An isoleucine stands out among the glutamates and glutamines of a helical site on the target, a MarR family transcriptional regulator from Amedibacillus dolichus. The binder is an antibody Fv that meets this site mainly through its heavy-chain loops.

Target sequence: MKQVEEMEIVRRLYHVVNRMRKQGLQRVQEKKTPHPVAAREIMILDAIEQNQKPMKMNDISTHFNITPAAVSQVMKHLEKKEWIERVIFEDDRRSVYIRVSEKGKEALEENEQHMIQNLLGFIEWIGEEDAQALIRIMEKAAVYVEKKGDRKCQS

Starting design: VH: EVQLVESGGGLVQPGRSLRLSCTASGFDFSIFNMDWVRQAPGKGLEWVAEIKTEPDGYHTEYAESVKGRFTISRDDSKSIVYLQMNSLRTEDTALYYCTRLRLTFKDGLFVAFMDVWGKGTTVTVSS VL: DIQMTQSPSSVSASVGDRVTITCRASQSIGLYLNWYQQKPGKAPKLLIYKADTLQSGVPSRFSGSGSGTDFTLTISSLQPEDFASYFCQQTYDYPYTFGGGTKVEME

Modelled complex:
Amino acid sequence: MKQVEEMEIVRRLYHVVNRMRKQGLQRVQEKKTPHPVAAREIMILDAIEQNQKPMKMNDISTHFNITPAAVSQVMKHLEKKEWIERVIFEDDRRSVYIRVSEKGKEALEENEQHMIQNLLGFIEWIGEEDAQALIRIMEKAAVYVEKKGDRKCQS
Amino acid sequence: EVQLVESGGGLVQPGRSLRLSCTASGFDFSIFNMDWVRQAPGKGLEWVAEIKTEPDGYHTEYAESVKGRFTISRDDSKSIVYLQMNSLRTEDTALYYCTRLRLTFKDGLFVAFMDVWGKGTTVTVSS
Amino acid sequence: DIQMTQSPSSVSASVGDRVTITCRASQSIGLYLNWYQQKPGKAPKLLIYKADTLQSGVPSRFSGSGSGTDFTLTISSLQPEDFASYFCQQTYDYPYTFGGGTKVEME
Repeated sequence: MKQVEEMEIVRRLYHVVNRMRKQGLQRVQEKKTPHPVAAREIMILDAIEQNQKPMKMNDISTHFNITPAAVSQVMKHLEKKEWIERVIFEDDRRSVYIRVSEKGKEALEENEQHMIQNLLGFIEWIGEEDAQALIRIMEKAAVYVEKKGDRKCQS
Repeated sequence: EVQLVESGGGLVQPGRSLRLSCTASGFDFSIFNMDWVRQAPGKGLEWVAEIKTEPDGYHTEYAESVKGRFTISRDDSKSIVYLQMNSLRTEDTALYYCTRLRLTFKDGLFVAFMDVWGKGTTVTVSS
Repeated sequence: DIQMTQSPSSVSASVGDRVTITCRASQSIGLYLNWYQQKPGKAPKLLIYKADTLQSGVPSRFSGSGSGTDFTLTISSLQPEDFASYFCQQTYDYPYTFGGGTKVEME
């Protein structure tokens, strides 16, 4: 009896998540939501900007725990868009340093504005009561994920 | 590049109407709240109105001095914000600026500021 | 409405001077305070948001401080291009009111 009830909850959650995933793919296809690759580009761009100092290419791969080849691919796209620019320092003229350009800062600002407006629209749609409930549920979920990663006996 | 260009100002008599337009370019207009701010000759800045985005229901806010007389609206397909000004009074005489309102999270706060301004369009209400 | 009171209304200063402008809110507005610069015949330009955060491209000689009801804009070493009017603005609650302005002019 309890197991059947738990499986029904799991089934309903699975279908809701799949519906949302399909809707998300449609929005990417219609260019209303960034492709996952474009989202990674924005994350890397933001991390370079938050560093406040130009970064070496290799430091970026360590920062995000991704391969140098994957970093190189992302950096080529960002450079083509003119969202980053090269910096040469007198005391390390062999290294290529990267900083966010003014165009890149504008791209970060628009991405943040898009995310904020989507959240405001969502809160407006579901209403305050449900938004507060969602926050409580997501906070519990975050604690659950943290506890699964807890390694107290390893420290 | 990023620009706001106002138009539609002019000389009108009290009680008449005027519609201001502001054309945006160089950015994604549809994701920004848009505001009007005015400045009477030799005076300071006065916030007039704001219109929010489509996801946020196109909600509007007005200064008490203009509520019921002015209507802010937007056309996202044309990247234009409008200010319809009815029942104009001599105290509405001002340079009207179109502004872009940006929202951001900074140090745990959700803050708003006007990061782009047009050059303004002059409205003169006189007998 | 939240009233914003700026002082002084004008200040005469020389290049290299330290200039301090104050802004007082009629109620606590936390850190929801912006500063704008307006040169004669030009539109306002954002200098500082969130009381203390410089907008991109604003020289580091500008700084903002304060919270609650009392706020300060400081120009550490006045430059020729800094002669202008300065306005504070609160964005805590509608209407987003501005201070009356402070004109910084050459002595």

Every structure and outcome here is a computational prediction, and none has been tested experimentally. Residues are numbered sequentially along each chain, not by an antibody scheme. The starting design is the current lead until a mutant replaces it.

## Heavy-chain F32M and T53K

Heavy-chain F32M and T53K together score below the current lead. Phe32, in CDR-H1, originally rests against target Glu110 and Gln113, while Thr53, in CDR-H2, hydrogen-bonds to target Gln117. The mutant cannot be placed reliably, and either the lost ring or the longer, charged lysine could be responsible.

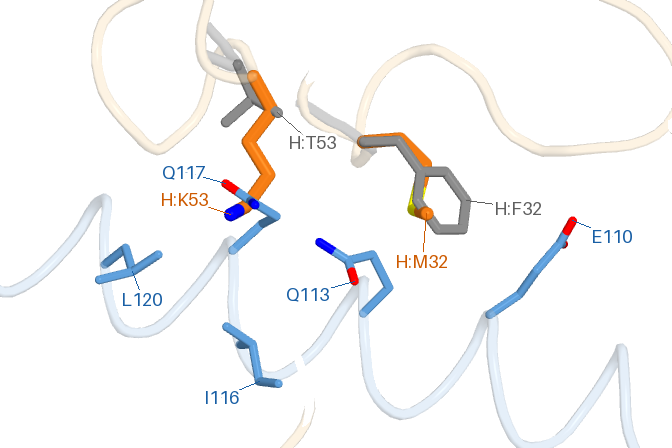
Heavy-chain F32M and T53K, overlaid on the earlier pose near target Glu110, Gln113 and Gln117, with old side chains gray, new ones orange and target residues blue. Only one of the repeated predictions is pictured each time, with dashes for its possible hydrogen bonds; only those that persist from model to model count as bonds in the text.

## Heavy-chain D28N

Heavy-chain D28N scores about level with the current lead and is not kept. This CDR-H1 position retains its backbone hydrogen bond to target Glu110. Heavy-chain Ile31 gains a backbone hydrogen bond to target Gln117, without evident benefit.

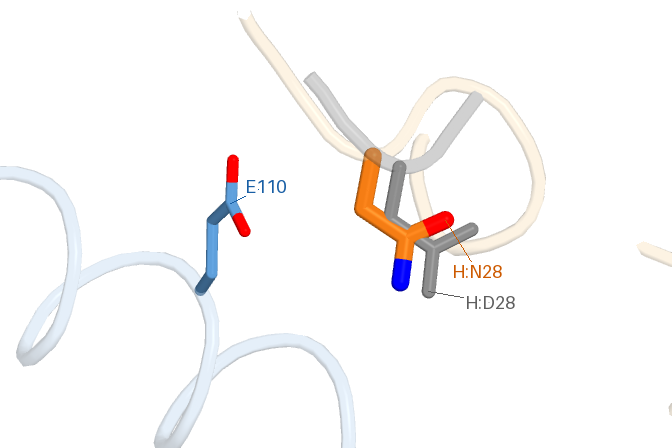
Heavy-chain D28N beside target Glu110.

## Heavy-chain D28A

With heavy-chain D28A, binding is about as likely as before, by the model, and the current lead stays. The bond to target Glu110 survives even with alanine, which suggests that the backbone matters more here than the side chain.

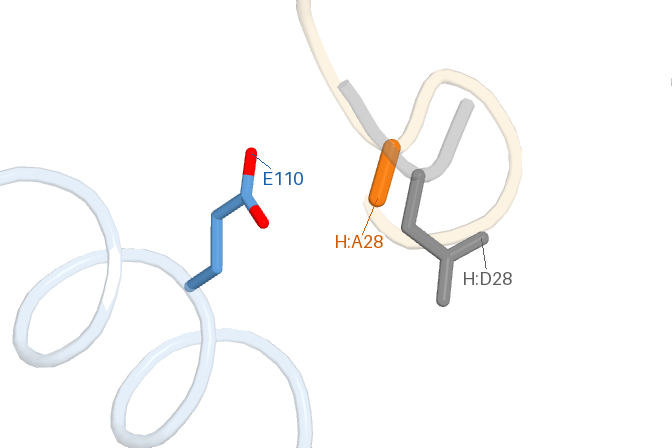
Heavy-chain D28A beside target Glu110.

## Heavy-chain L103N and light-chain S56G

Pairing heavy-chain L103N with light-chain S56G puts the mutant far below the current lead. Heavy-chain Leu103, in CDR-H3, lies against target Ile116 and makes a backbone hydrogen bond to target Gln113. Light-chain Ser56, in CDR-L2, only grazes target Glu102 and Lys105. No dependable pose emerges. Losing the leucine's nonpolar contact seems the likelier cause, though this pair cannot establish it.

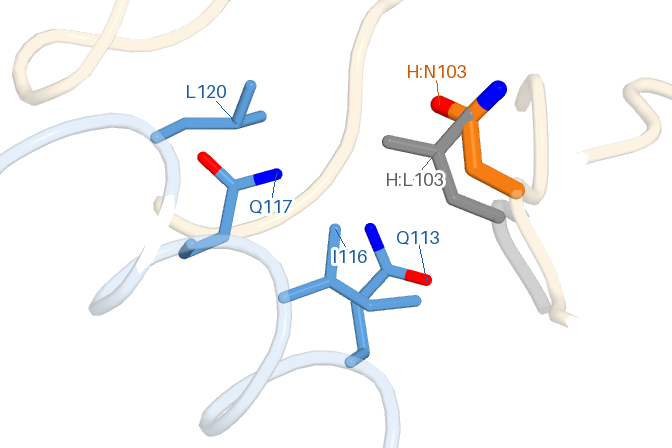
Heavy-chain L103N with target Gln113, Ile116, Gln117 and Leu120.

## Heavy-chain F32L

Heavy-chain F32L is far less likely to bind than the current lead, by the model. The ring that met target Glu110 and Gln113 is gone, and the pose becomes uncertain. Leucine is also hydrophobic, so the position may need a flat aromatic shape.

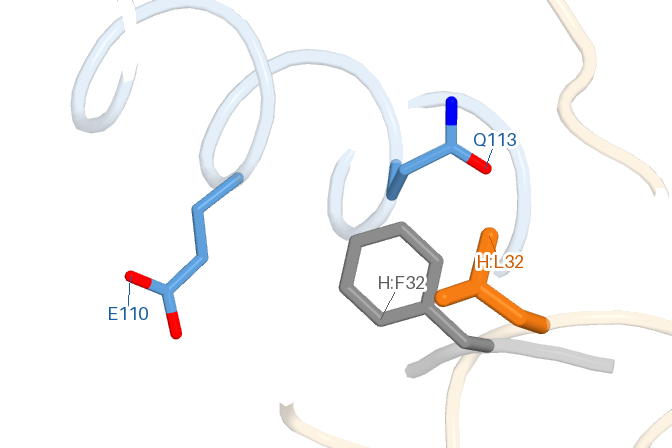
Heavy-chain F32L near target Glu110 and Gln113.

## Heavy-chain L103R

The heavy-chain L103R mutant scores far below the current lead and has no trustworthy placement. Arginine might seem suited to an acidic helix, but the leucine it replaces contacts target Ile116, probably a poor neighbour for a charge.

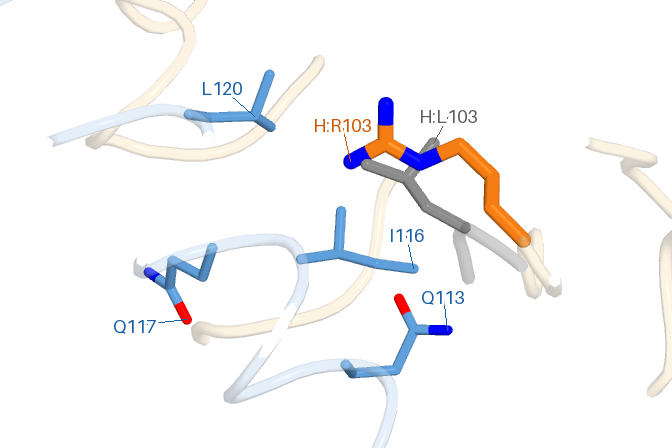
Heavy-chain L103R with target Gln113, Ile116, Gln117 and Leu120.

## Heavy-chain D28N and H59N

Combining heavy-chain D28N and H59N scores on a par with the current lead, which stays. Asn28 behaves as before. In CDR-H2, His59 hydrogen-bonds to target Glu124, whereas Asn59 hardly reaches it, so that bond appears dispensable.

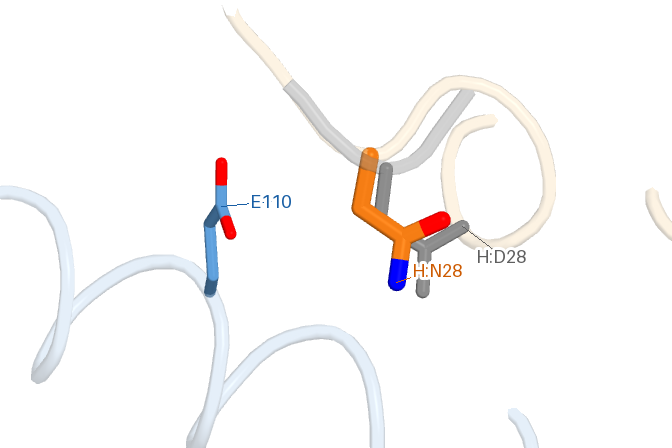
Heavy-chain D28N next to target Glu110.

## Heavy-chain D28Y and F105R

Heavy-chain D28Y with F105R makes binding far less likely, by the model. In the current lead, Phe105 of CDR-H3 leans on target Ile116 and forms a backbone hydrogen bond to target Glu112. The mutant's contacts are unresolved. A charge beside the isoleucine is a plausible problem, but the bulky tyrosine cannot be excluded.

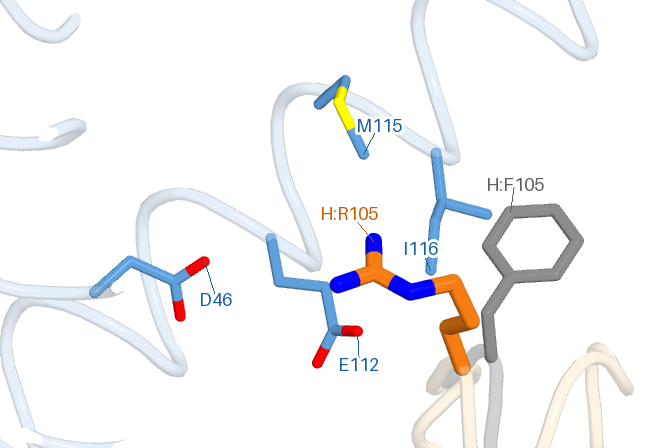
Heavy-chain F105R with target Asp46, Glu112, Met115 and Ile116.

## Heavy-chain F27D and F32H

Together, heavy-chain F27D and F32H score far below the current lead, with no reliable pose. Phe27 only brushes target Glu110, but aspartate there could repel that residue or unsettle CDR-H1. Histidine offers target Glu110 and Gln113 a smaller, more polar ring than heavy-chain Phe32. The effects cannot be separated.

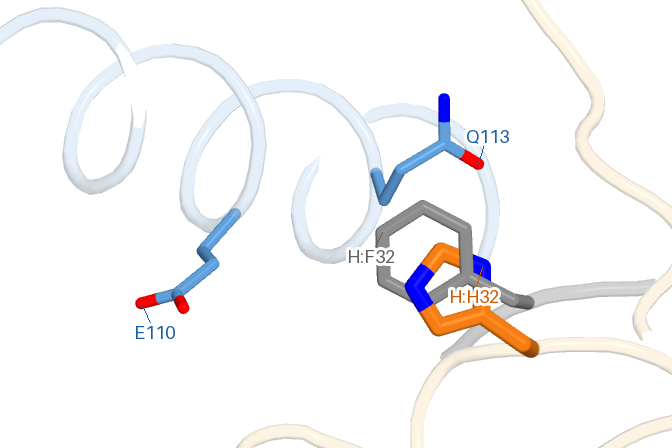
Heavy-chain F32H near target Glu110 and Gln113.

## Heavy-chain I31K

Heavy-chain I31K falls far below the current lead. Ile31, in CDR-H1, nestles against target Glu110, Gln113 and His114, with a backbone hydrogen bond to Gln113. The lysine mutant cannot be positioned with confidence, suggesting that compact packing matters more here than an opposite charge near the glutamate.

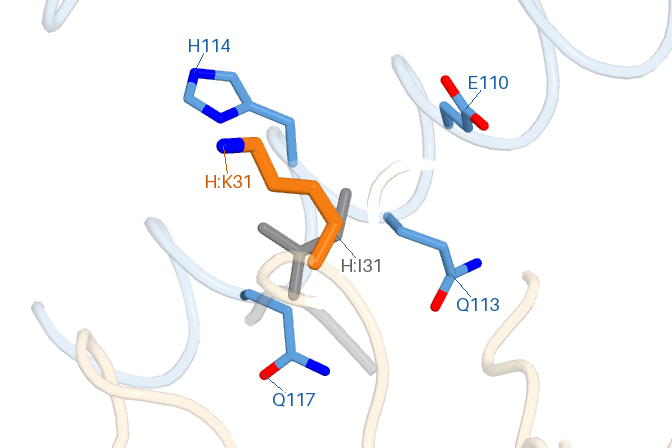
Heavy-chain I31K with target Glu110, Gln113, His114 and Gln117.

## Heavy-chain D28N and F32Y

The mutant carrying heavy-chain D28N and F32Y scores above the current lead, and both mutations are carried forward. Asn28 keeps the backbone bond to target Glu110, and heavy-chain Ile31 again gains one to target Gln117. Tyr32 stays against target Gln113 but no longer packs against Glu110. Because D28N alone is neutral, the tyrosine probably supplies the gain. It preserves the aromatic ring and adds a hydroxyl suited to polar surroundings, although no new contact explains the result.

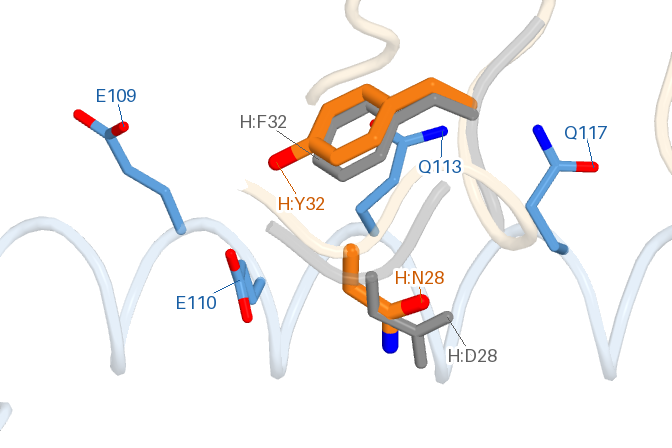
Heavy-chain F32Y and D28N with target Glu109, Glu110, Gln113 and Gln117.

## Heavy-chain F27Y

Heavy-chain F27Y roughly ties with the current lead and is not adopted. Either ring only skims target Glu110, so the added hydroxyl seems to have little to do.

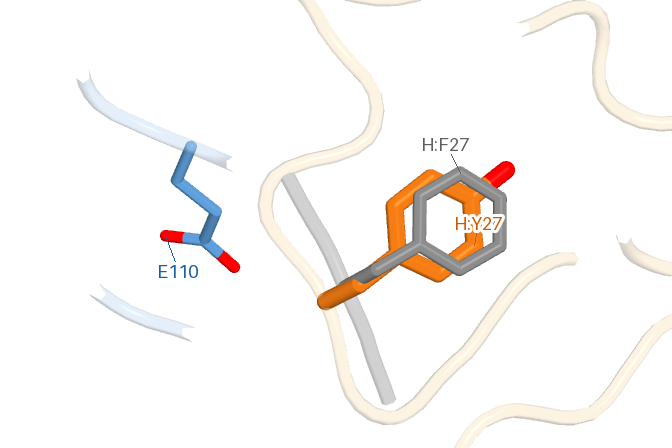
Heavy-chain F27Y beside target Glu110.

## Heavy-chain L103S

By the model, heavy-chain L103S is far less likely to bind than the current lead, and its pose is unclear. Serine is small and polar, ill suited to covering target Ile116. Asparagine, arginine and serine differ widely, yet all remove leucine's branched hydrocarbon, the likely common cause of their poor showing.

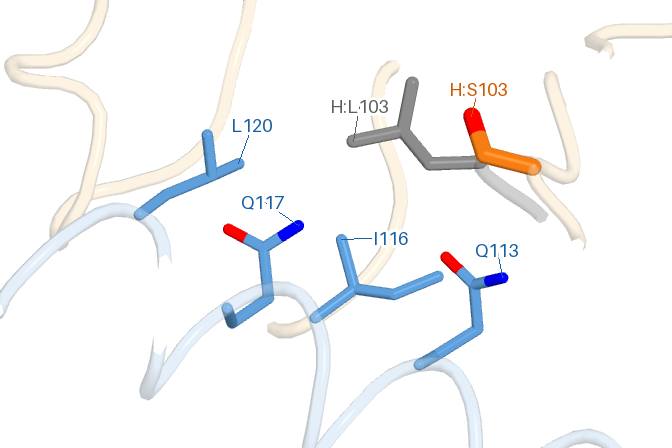
Heavy-chain L103S with target Gln113, Ile116, Gln117 and Leu120.

## Heavy-chain F110L

Heavy-chain F110L scores above the current lead and replaces it. In CDR-H3, Phe110 rests on target Ile116 and Leu120, while Leu110 keeps only the Ile116 contact. A smaller hydrophobic side chain may fit more comfortably, but the contacts alone do not account for the gain.

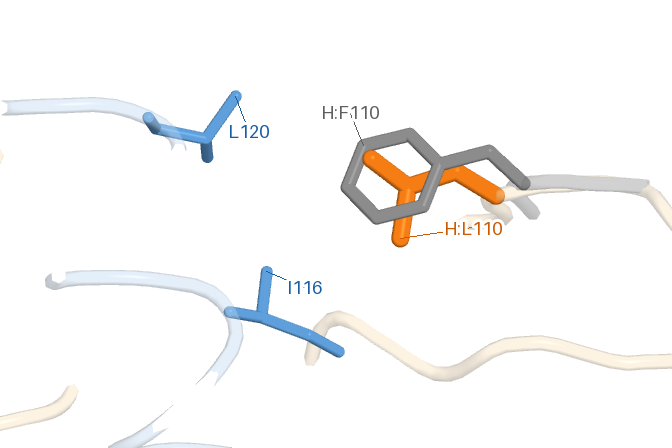
Heavy-chain F110L near target Ile116 and Leu120.

## Heavy-chain I31V

Heavy-chain I31V scores much like the current lead and is not retained. Valine still meets target Gln113 and His114 and keeps the backbone bond to Gln117, but loses the Glu110 packing and the backbone bond to Gln113. Heavy-chain Asn28 now packs against target Glu110, perhaps compensating, while heavy-chain Asp115 lies near the like-charged target Glu109. A smaller branched side chain appears adequate.

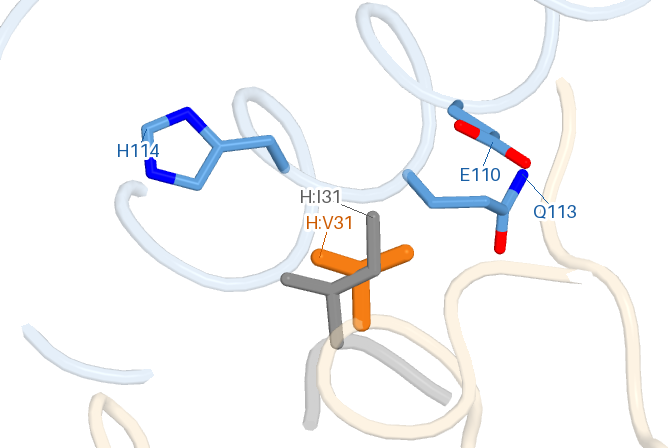
Heavy-chain I31V with target Glu110, Gln113 and His114.

## Heavy-chain D56R

Heavy-chain D56R is more likely to bind, by the model, and becomes the current lead. Asp56, in CDR-H2, holds a negative charge close to target Glu124. Arginine instead forms a salt bridge with that glutamate, packs against it and target Leu120, and hydrogen-bonds to target Gln117. Heavy-chain Pro55 also settles against target Asn118, and heavy-chain Leu110 reaches target Leu120. Turning repulsion into attraction probably drives the gain, helped by the added packing.

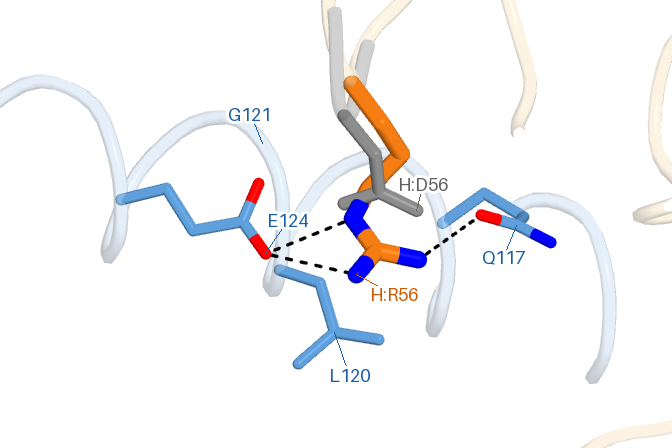
Heavy-chain D56R with target Gln117, Leu120, Gly121 and Glu124.

## The final design

The best design carries heavy-chain D28N, F32Y, D56R and F110L. It scores far above the start, and its interface is predicted with moderate confidence.

Final sequence: VH: EVQLVESGGGLVQPGRSLRLSCTASGFNFSIYNMDWVRQAPGKGLEWVAEIKTEPRGYHTEYAESVKGRFTISRDDSKSIVYLQMNSLRTEDTALYYCTRLRLTFKDGLLVAFMDVWGKGTTVTVSS VL: DIQMTQSPSSVSASVGDRVTITCRASQSIGLYLNWYQQKPGKAPKLLIYKADTLQSGVPSRFSGSGSGTDFTLTISSLQPEDFASYFCQQTYDYPYTFGGGTKVEME

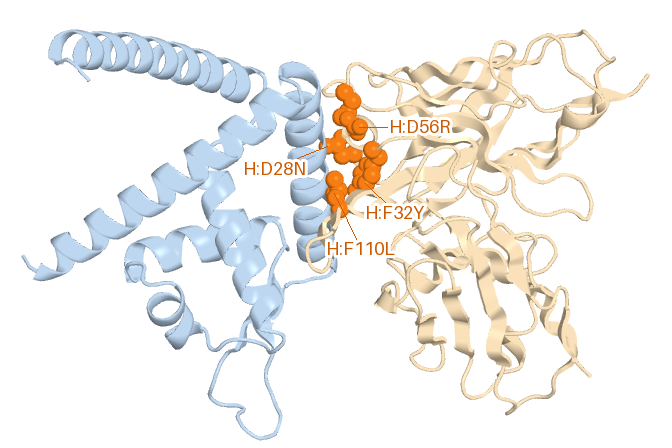
The final complex, with the target pale blue, the binder pale orange and side chains that differ from the start as orange spheres.

## What this target wants

The predictions favor hydrophobic cover over target Met115, Ile116 and Leu120, supplied by heavy-chain Leu103, Phe105 and Leu110. Around target Gln113, they favor a branched nonpolar residue at heavy-chain 31 and an aromatic ring, preferably tyrosine, at 32. Heavy-chain Asn33 and Thr53 offer hydrogen bonds to target Gln117, though neither is tested alone.

Positive charge suits the acidic ends of the site, where heavy-chain Arg56 pairs with target Glu124 and the unvaried heavy-chain Arg102 with target Glu109 and Glu112. Heavy-chain positions 27, 28 and 59 tolerate some change. The predictions argue against an acid at heavy-chain 56, a polar residue at 103, a nonaromatic residue at 32, and positive charge at the packing positions 31, 103 and possibly 105.